# Side chains at the interface of a minibinder and YdaF

The target was the ribosomal N-acetyltransferase YdaF from Pseudomonadota.

Target sequence: MKTEVRGVANFSNVLRGSFHACFLGYSLGEKWQGQGLMHEALQTAIRYMLRQQRMHRIMANYMPHNHRSGALLTRLGFEREGYAKDYLLIDGQWQDHVLTALTNKEWLPPR

Starting binder sequence: HERRWIIPLDELDEEEDQAVVRLRIGGELYPYVFFRVPSGRVLVLIEDPEGNFTLLAPSSERFEVREVN

Modelled complex:
């Protein structure tokens, strides 16, 4: 069997110490039409990051007009925590972002 | 540049929803985590030297991921 793969998501700024957190970024590309496939992929990867990499907190931020991302993050259990004005420079314009996070309520410190 | 992999799916335990395999790329070993999701698709999560993770997904329903080079 042969397949082509490409990066569809990234967990960045992975920090340990007192933070145990990272940022999730992803793109809803043409090959991932039907958010069920992206939901399945992210749910699996997030579970690994929470359980195996012991992240306490995963943050994901999106532009307010990106309703598909907002809906997907809600389905994945992310909760809105804030709103950042002029958060990122995108296509020459500073864009607001909705701030969300998913926290691992069962997180235990390593022994 | 983008890497392409062919993964022999018969090496993944059917009862495991993930496995860790180390692949030699350019003389260095890198950990690759393979997931089998409920739809039967296999995903790959790669940790880079900076400690960040990239999730790779197939571009089709049926796939084989292999290392090129």
């Amino acid at each position: 069997m042969k397949t082509e793969v490409r990066g569809v998501a990234n967990f960045s700024n992975v920090l340990r110490g007192s933070f145990h957190a990272c940022f999730l970024g992803y793109s809803l590309g043409e090959k991932w039409q039907g958010q069920g496939l992206m939901h399945e992929a992210l749910q699996t990867a997030i579970r690994y990051m929470l359980r195996q990499q012991r992240m306490h907190r995963i943050m994901a931020n999106y532009m307010p007009h990106n309703h598909r991302s907002g809906a997907l993050l809600t389905r994945l259990g992310f909760e809105r925590e804030g709103y950042a004005k002029d958060y990122l420079l995108i296509d020459g314009q500073w864009q607001d972002h909705v701030l969300t996070a998913l926290t691992n309520k069962e997180w235990l410190p390593p022994r | 540049h983008e890497r392409r992999w062919i993964i022999p799916l018969d090496e993944l335990d059917e009862e495991e929803d993930q496995a860790v395999v180390r692949l030699r790329i350019g003389g260095e070993l890198y950990p690759y985590v393979f997931f089998r999701v409920p739809s039967g698709r296999v995903l790959v999560l790669i940790e880079d030297p900076e400690g960040n993770f990239t999730l790779l997904a197939p571009s089709s329903e049926r796939f084989e991921v292999r290392e090129v080079n």

All structures here were predicted, and every binding outcome was computed from those structures rather than measured.

## The binder's sheet and its margins

The first mutant combined R3W and E64Q. Binder R3 had no lasting contact with the target, while E64 lay against target K2 and formed a backbone hydrogen bond with target T3. According to the model, the pair likely had no effect on binding, so the starting design remained the reference, the best design so far. Neither new residue held a contact, which suggested that the link to the target's amino terminus was dispensable.

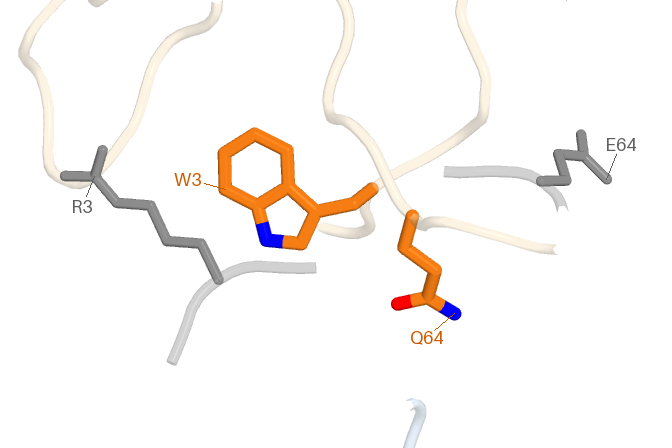
R3W and E64Q, with the old binder laid onto the new pose and no target residue close enough to draw; in the close-ups, old side chains are gray, new ones orange and target residues blue. In every panel, a dashed line is a polar contact in that particular model; only those that persist from model to model count as bonds in the text.

Next came L9F, at a position without steady contact, and A57S, whose alanine touched target V8 and W32. In simulations of the complex, this mutant was predicted to bind about as favorably as the reference and was set aside. F9 found no partner, and S57 kept only W32. Serine is little larger than alanine, which may have made it easy to accommodate.

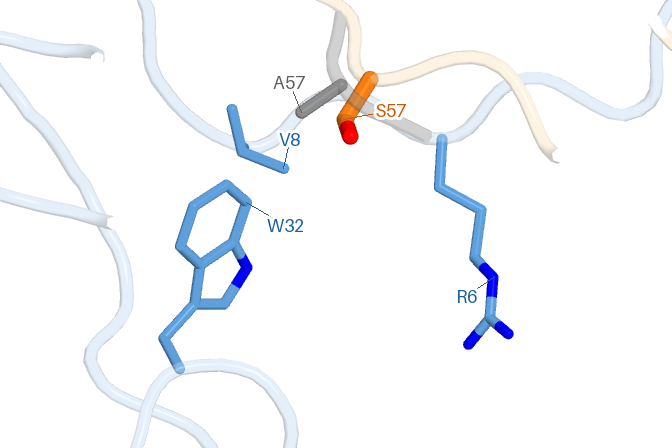
A57S with target R6, V8 and W32.

L9R, D17N, F35K and F63Y were then made together. Binder L9 and D17 had no regular partners, F35 rested on target T44 and Y48, and F63 grazed target T3. As a result of these substitutions, predicted affinity was neither gained nor lost, and the reference stayed. K35 gave up Y48, kept T44 and hydrogen-bonded to target Q52, while the other new residues held no contact. The pose shifted, bringing binder F53 against Y48, which perhaps made up for the missing ring.

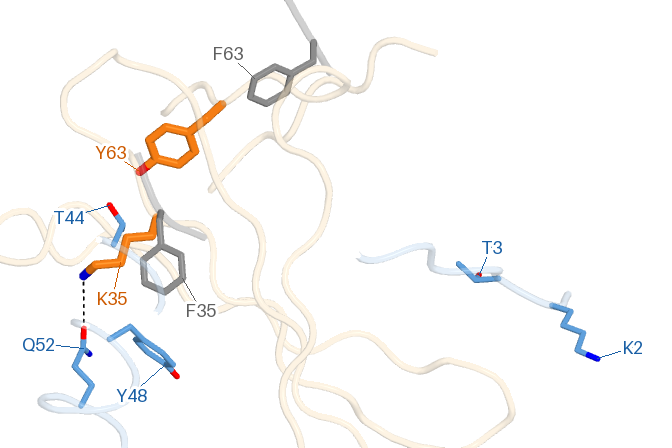
F35K and F63Y with target K2, T3, T44, Y48 and Q52.

The following mutant carried L9A, L45Y, F53R and L55Q. Unlike L9, the other original residues were well engaged. Binder L45 touched target F11 and Y48; F53 touched F11, M49 and Q53; and L55 touched V8, A9, A41 and A45. The backbones of F53 and L55 also paired with the target strand at V8, A9 and F11.

After these substitutions, the binder was predicted to hold on far more loosely than the reference, and the mutant was dropped. The model could not place it reliably. Charged and polar groups are costly to bury, so R53 and Q55 probably suited this largely nonpolar surface poorly, although no substitution was isolated.

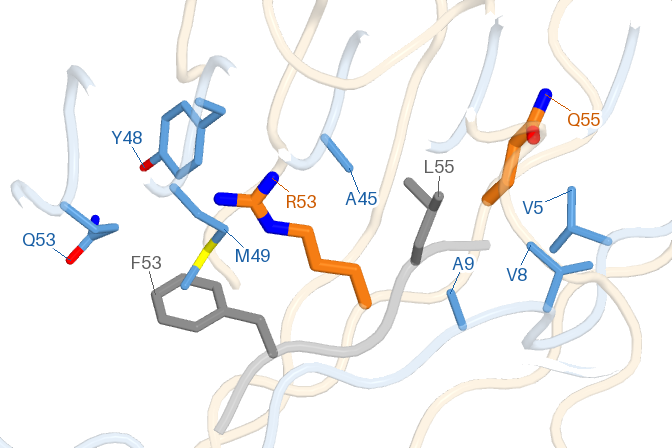
L55Q and F53R, laid onto the earlier design's pose, with target V5, V8, A9, A45, Y48, M49 and Q53.

## The interface rim and the binder's loops

R66L replaced a binder arginine that only brushed target K2. The model indicated that it likely left binding unchanged, and it was not kept. In a shifted pose, L66 met target R68, binder F63 met target V8 and M38, and binder V68 met target Y26. Contacts from binder V37 to target T44 and from binder A57 to target W32 disappeared, so gains and losses may have balanced.

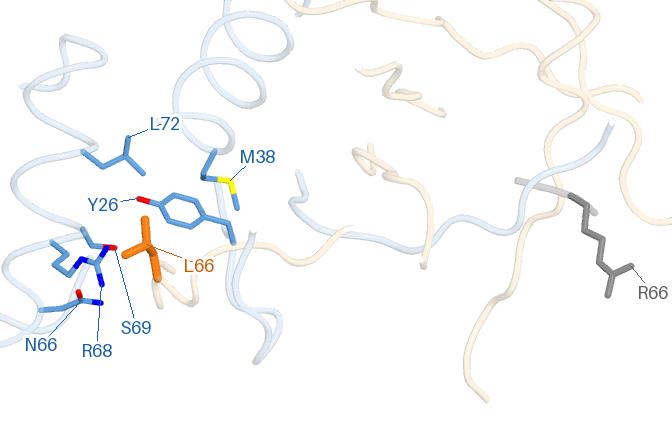
R66L, with the old binder laid onto the new pose, beside target Y26, M38, N66, R68, S69 and L72.

S59R altered a loop serine in faint contact with target T3 and E4. In simulations, this mutant was predicted to bind more favorably and became the new reference. R59 had no steady partner, however, so the contacts did not explain the gain.

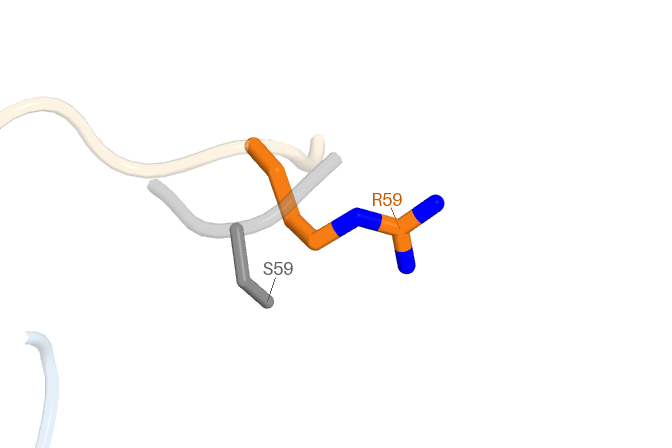
S59R, with the old binder laid onto the new pose and no target residue close enough to draw.

D10N removed a negative charge from a binder loop position with no stable target contact. Predicted affinity neither rose nor fell, and the reference was retained. The asparagine was equally unengaged, so the charge there probably mattered little.

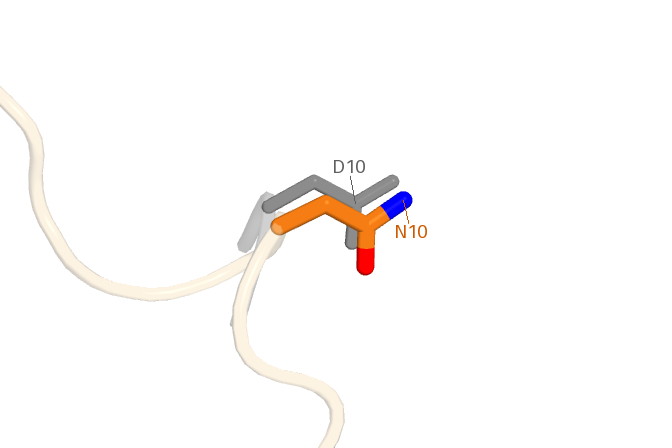
D10N, with no target residue close enough to draw.

E14F and N52E came together. Binder E14 had no lasting partner, whereas N52 lay against target S12 and hydrogen-bonded to the backbone of target N13. With both substitutions, the modelled binder held on more tightly than the reference, and both were carried forward. E52 kept S12 but lost the hydrogen bond, F14 made no steady contact, and binder P38 now touched target E40. These changes offered no clear explanation, and neither substitution could be credited alone.

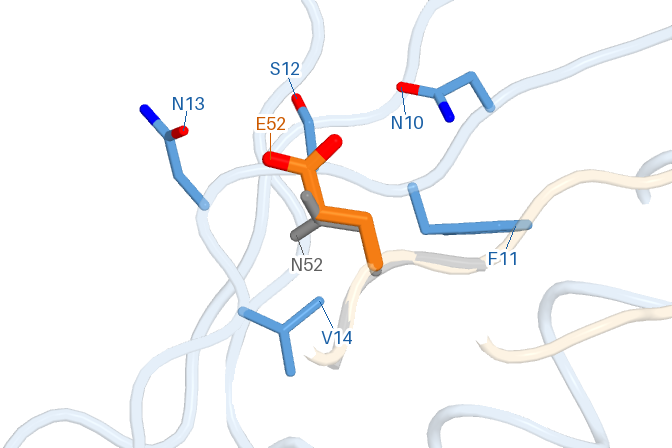
N52E with target N10, F11, S12, N13 and V14.

## The face against the target helix

The next mutant paired Y32F with V37T. Binder Y32 skimmed target M1, and V37 sat against E40 and T44 on the target helix. By the model's account, binding likely did not change, and the reference stood. F32 settled against M1, while T37 lost T44 but hydrogen-bonded to E40. Threonine has nearly the shape of valine, and its hydroxyl plausibly suited the acidic neighbor. Elsewhere, binder R59 came near the like-charged target K31.

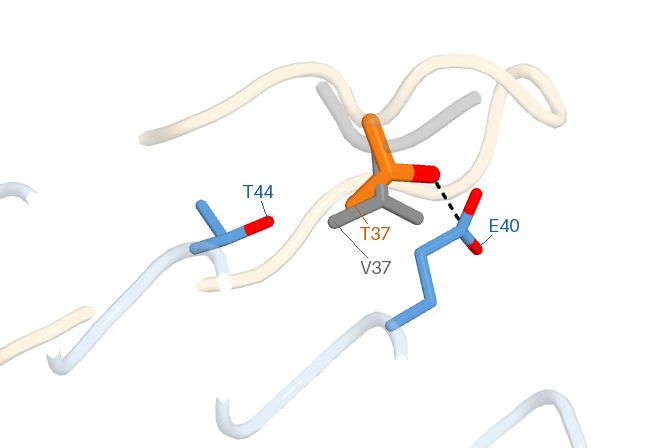
V37T with target E40 and T44.

V37Y, L43M, L45V and L55V followed. Binder V37 touched target E40 and T44, L43 touched A41, L45 touched F11 and Y48, and L55 bridged the target's strand and helix. The simulated mutant was expected to bind far less favorably than the reference and was discarded.

Y37 and M43 kept their partners, but V45 lost F11. V55 preserved the backbone pairing and touched V8, A9 and F11, yet no longer reached target A41 or A45. Binder S39 also lost its hydrogen bonds to E40. The shorter side chain at 55 may have left a gap, or the bulky tyrosine may have disturbed the S39 loop; this mutant could not separate the possibilities.

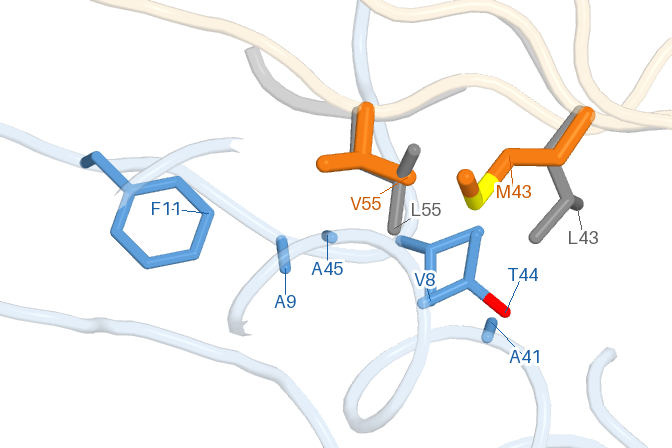
L55V and L43M with target V8, A9, F11, A41, T44 and A45.

L45Q was then combined with A57V. Binder L45 lay against target F11 and Y48, and in this reference A57 formed a backbone hydrogen bond with target R6. Predicted affinity fell as a result, so neither substitution was kept. Q45 only skimmed target F11, A45, Y48 and M49, while V57 exchanged the hydrogen bond for contacts with V8 and W32. A long side chain ending in an amide may have fitted the nonpolar patch poorly, though A57V could have contributed.

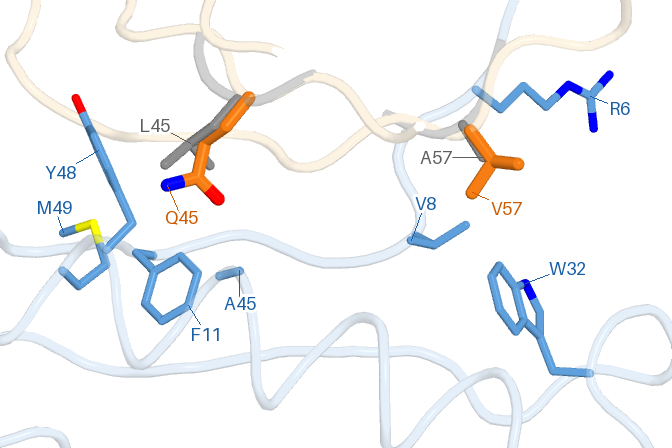
A57V and L45Q with target R6, V8, F11, W32, A45, Y48 and M49.

## Outlying positions and the end of the paired strand

V42I enlarged a binder strand residue that had no steady target partner. Afterwards, the binder was expected to hold on about as tightly as the reference, which remained in place. I42 made no contact either. Side chains alternate sides along a strand, so it probably pointed opposite to the target-facing L43.

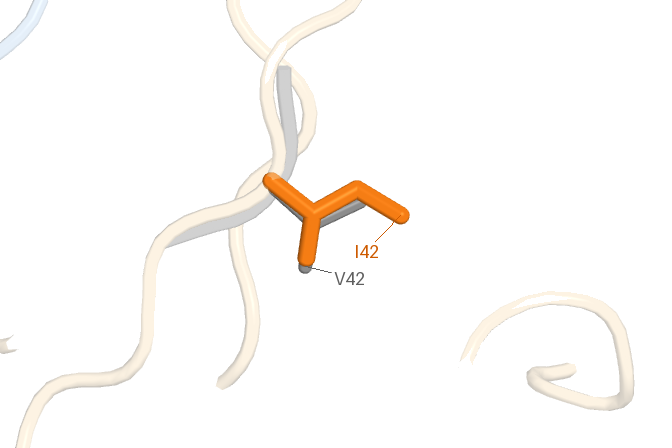
V42I, with no target residue close enough to draw.

H1M was tested with R59S, which restored the original serine. Binder H1 had no regular contact, and R59 by now grazed target E4, V5 and R6. The model suggested that the pair likely had no effect on binding, and the reference kept its arginine. Neither new residue engaged the target. The earlier benefit of R59 therefore looked uncertain, or dependent on the rest of the sequence.

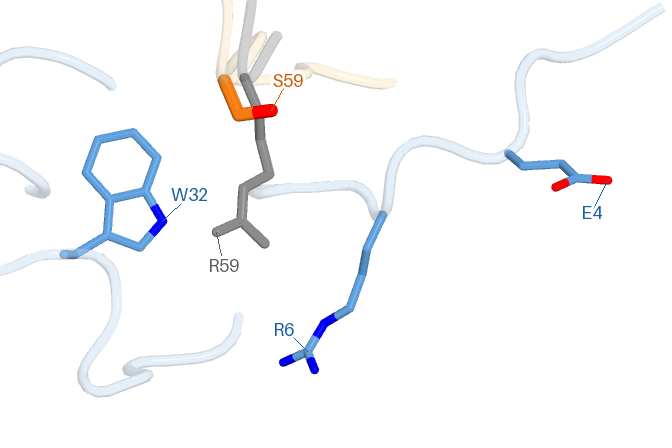
R59S with target E4, R6 and W32.

Another mutant brought together P8D, D10N, P31I and A57I. Of the original binder residues, only A57 had a steady contact, its backbone hydrogen bond to target R6. In simulations of the complex, this mutant was predicted to bind more favorably and became the reference with all four substitutions.

I57 gave up that bond and reached target L37, while the other new residues stayed unengaged. Binder L43 added target T44, and binder L55 added target L42, though binder P38 left E40. Broader nonpolar packing against the helix was a plausible cause. D10N alone had made no difference earlier, but A57I was not separated from the two proline replacements, which could have altered the binder's backbone.

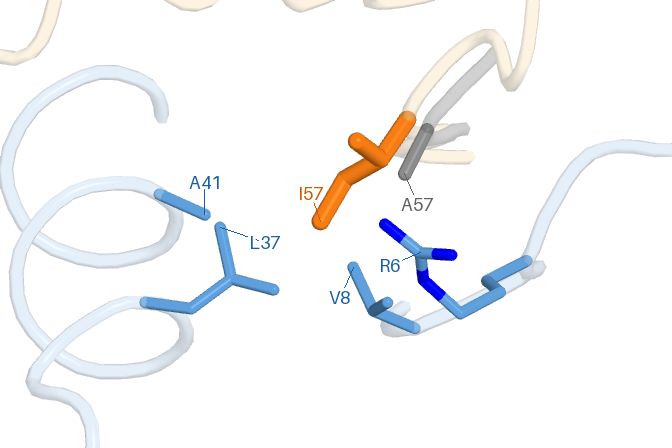
A57I with target R6, V8, L37 and A41.

Q18E and P58L were made next. Binder Q18 lightly touched target Y48 and Q52, and P58 had no stable partner. The substitutions brought neither gain nor loss in computed affinity and were left behind. Neither new side chain held a contact. Binder I57 gained target A41 as binder L55 lost target L42, apparently an even exchange.

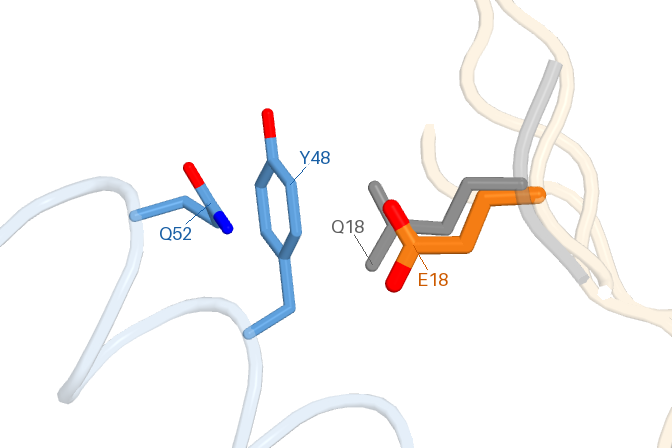
Q18E with target Y48 and Q52.

## The center of the interface

L43Y and L55K replaced two binder leucines. L43 lay against target A41 and T44, while L55 touched target V8, A9, A41, L42 and A45 and paired with the backbone of V8 and A9. After these substitutions, the predicted hold was far looser than that of the reference, which was retained.

Y43 hydrogen-bonded to target E40, and K55 to target T44. However, K55 lost V8, including the backbone bond, along with L42, and binder S39 lost its backbone bond to E40. The new hydrogen bonds probably could not repay the lost packing and the cost of a charge in a nonpolar site, although the tyrosine might have shared responsibility.

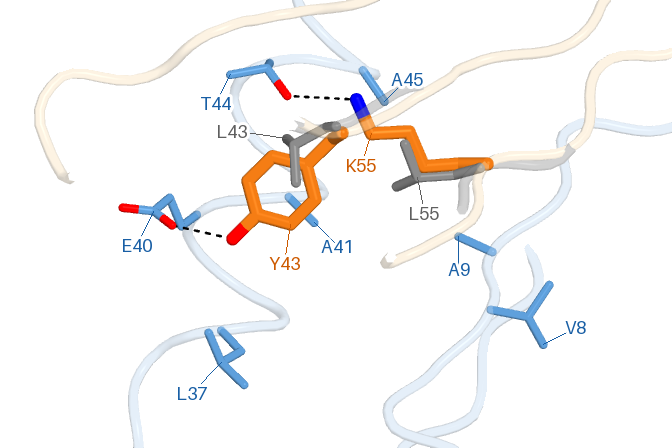
L55K and L43Y with target V8, A9, L37, E40, A41, T44 and A45.

L45T shortened the binder side chain that rested on target F11 and Y48. From the model's prediction, it likely had no effect on binding, and it was not adopted. T45 kept only Y48, while binder F53 added Y48 and binder E52 hydrogen-bonded to the backbone of target N13. Losing the F11 contact thus seemed tolerable, which suggested that L45V alone was unlikely to explain the large drop in the earlier mutant containing it.

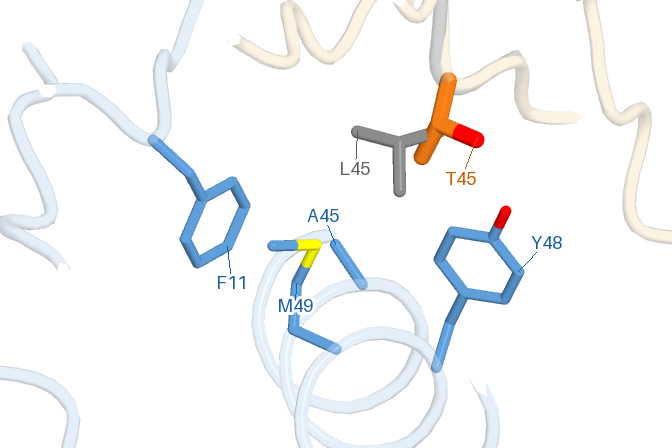
L45T with target F11, A45, Y48 and M49.

## What the predictions favored against YdaF

The best design carried P8D, D10N, E14F, P31I, N52E, A57I and S59R, and its predicted binding was far better than that of the starting design.

Final binder sequence: HERRWIIDLNELDFEEDQAVVRLRIGGELYIYVFFRVPSGRVLVLIEDPEGEFTLLIPRSERFEVREVN

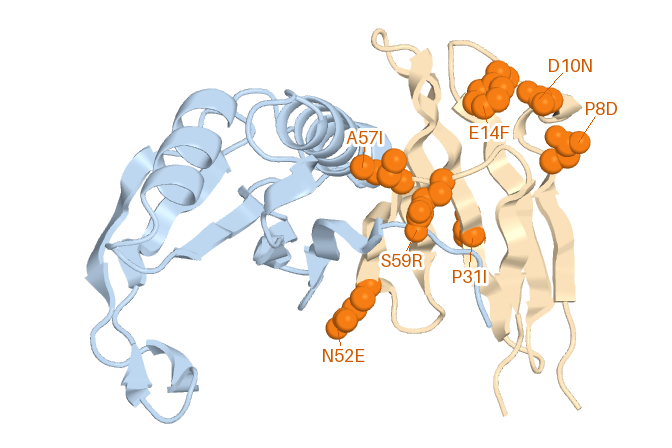
The final complex, with the target in pale blue, the binder in pale orange and the side chains that differ from the start as orange spheres.

The predictions favored a binder strand paired with target V8, A9 and F11, with nonpolar side chains covering the adjacent helix. Binder L55 fitted between that strand and target A41, L42 and A45, and the ring of binder F53 covered target F11, V14, M49 and Q53. Every mutant that replaced L55 was predicted to bind far worse, although each carried other substitutions.

Around this center, the favored design had leucine at binder 43 against target A41 and T44, isoleucine at 57 against target L37, and serine at 39 hydrogen-bonding to target E40. Binder V33, F35 and L45 covered target Y48. There was some latitude here, since mutants with lysine at 35 or threonine at 37 or 45 were tolerated.

The predictions argued against shortening L55, putting polar or charged groups at 53 or 55, and disturbing the S39 bonds. They also gave reason for caution with glutamine at 45 and tyrosine at 37, 43 or 45, all seen only in combinations. New hydrogen bonds did not appear to compensate for lost packing at the center.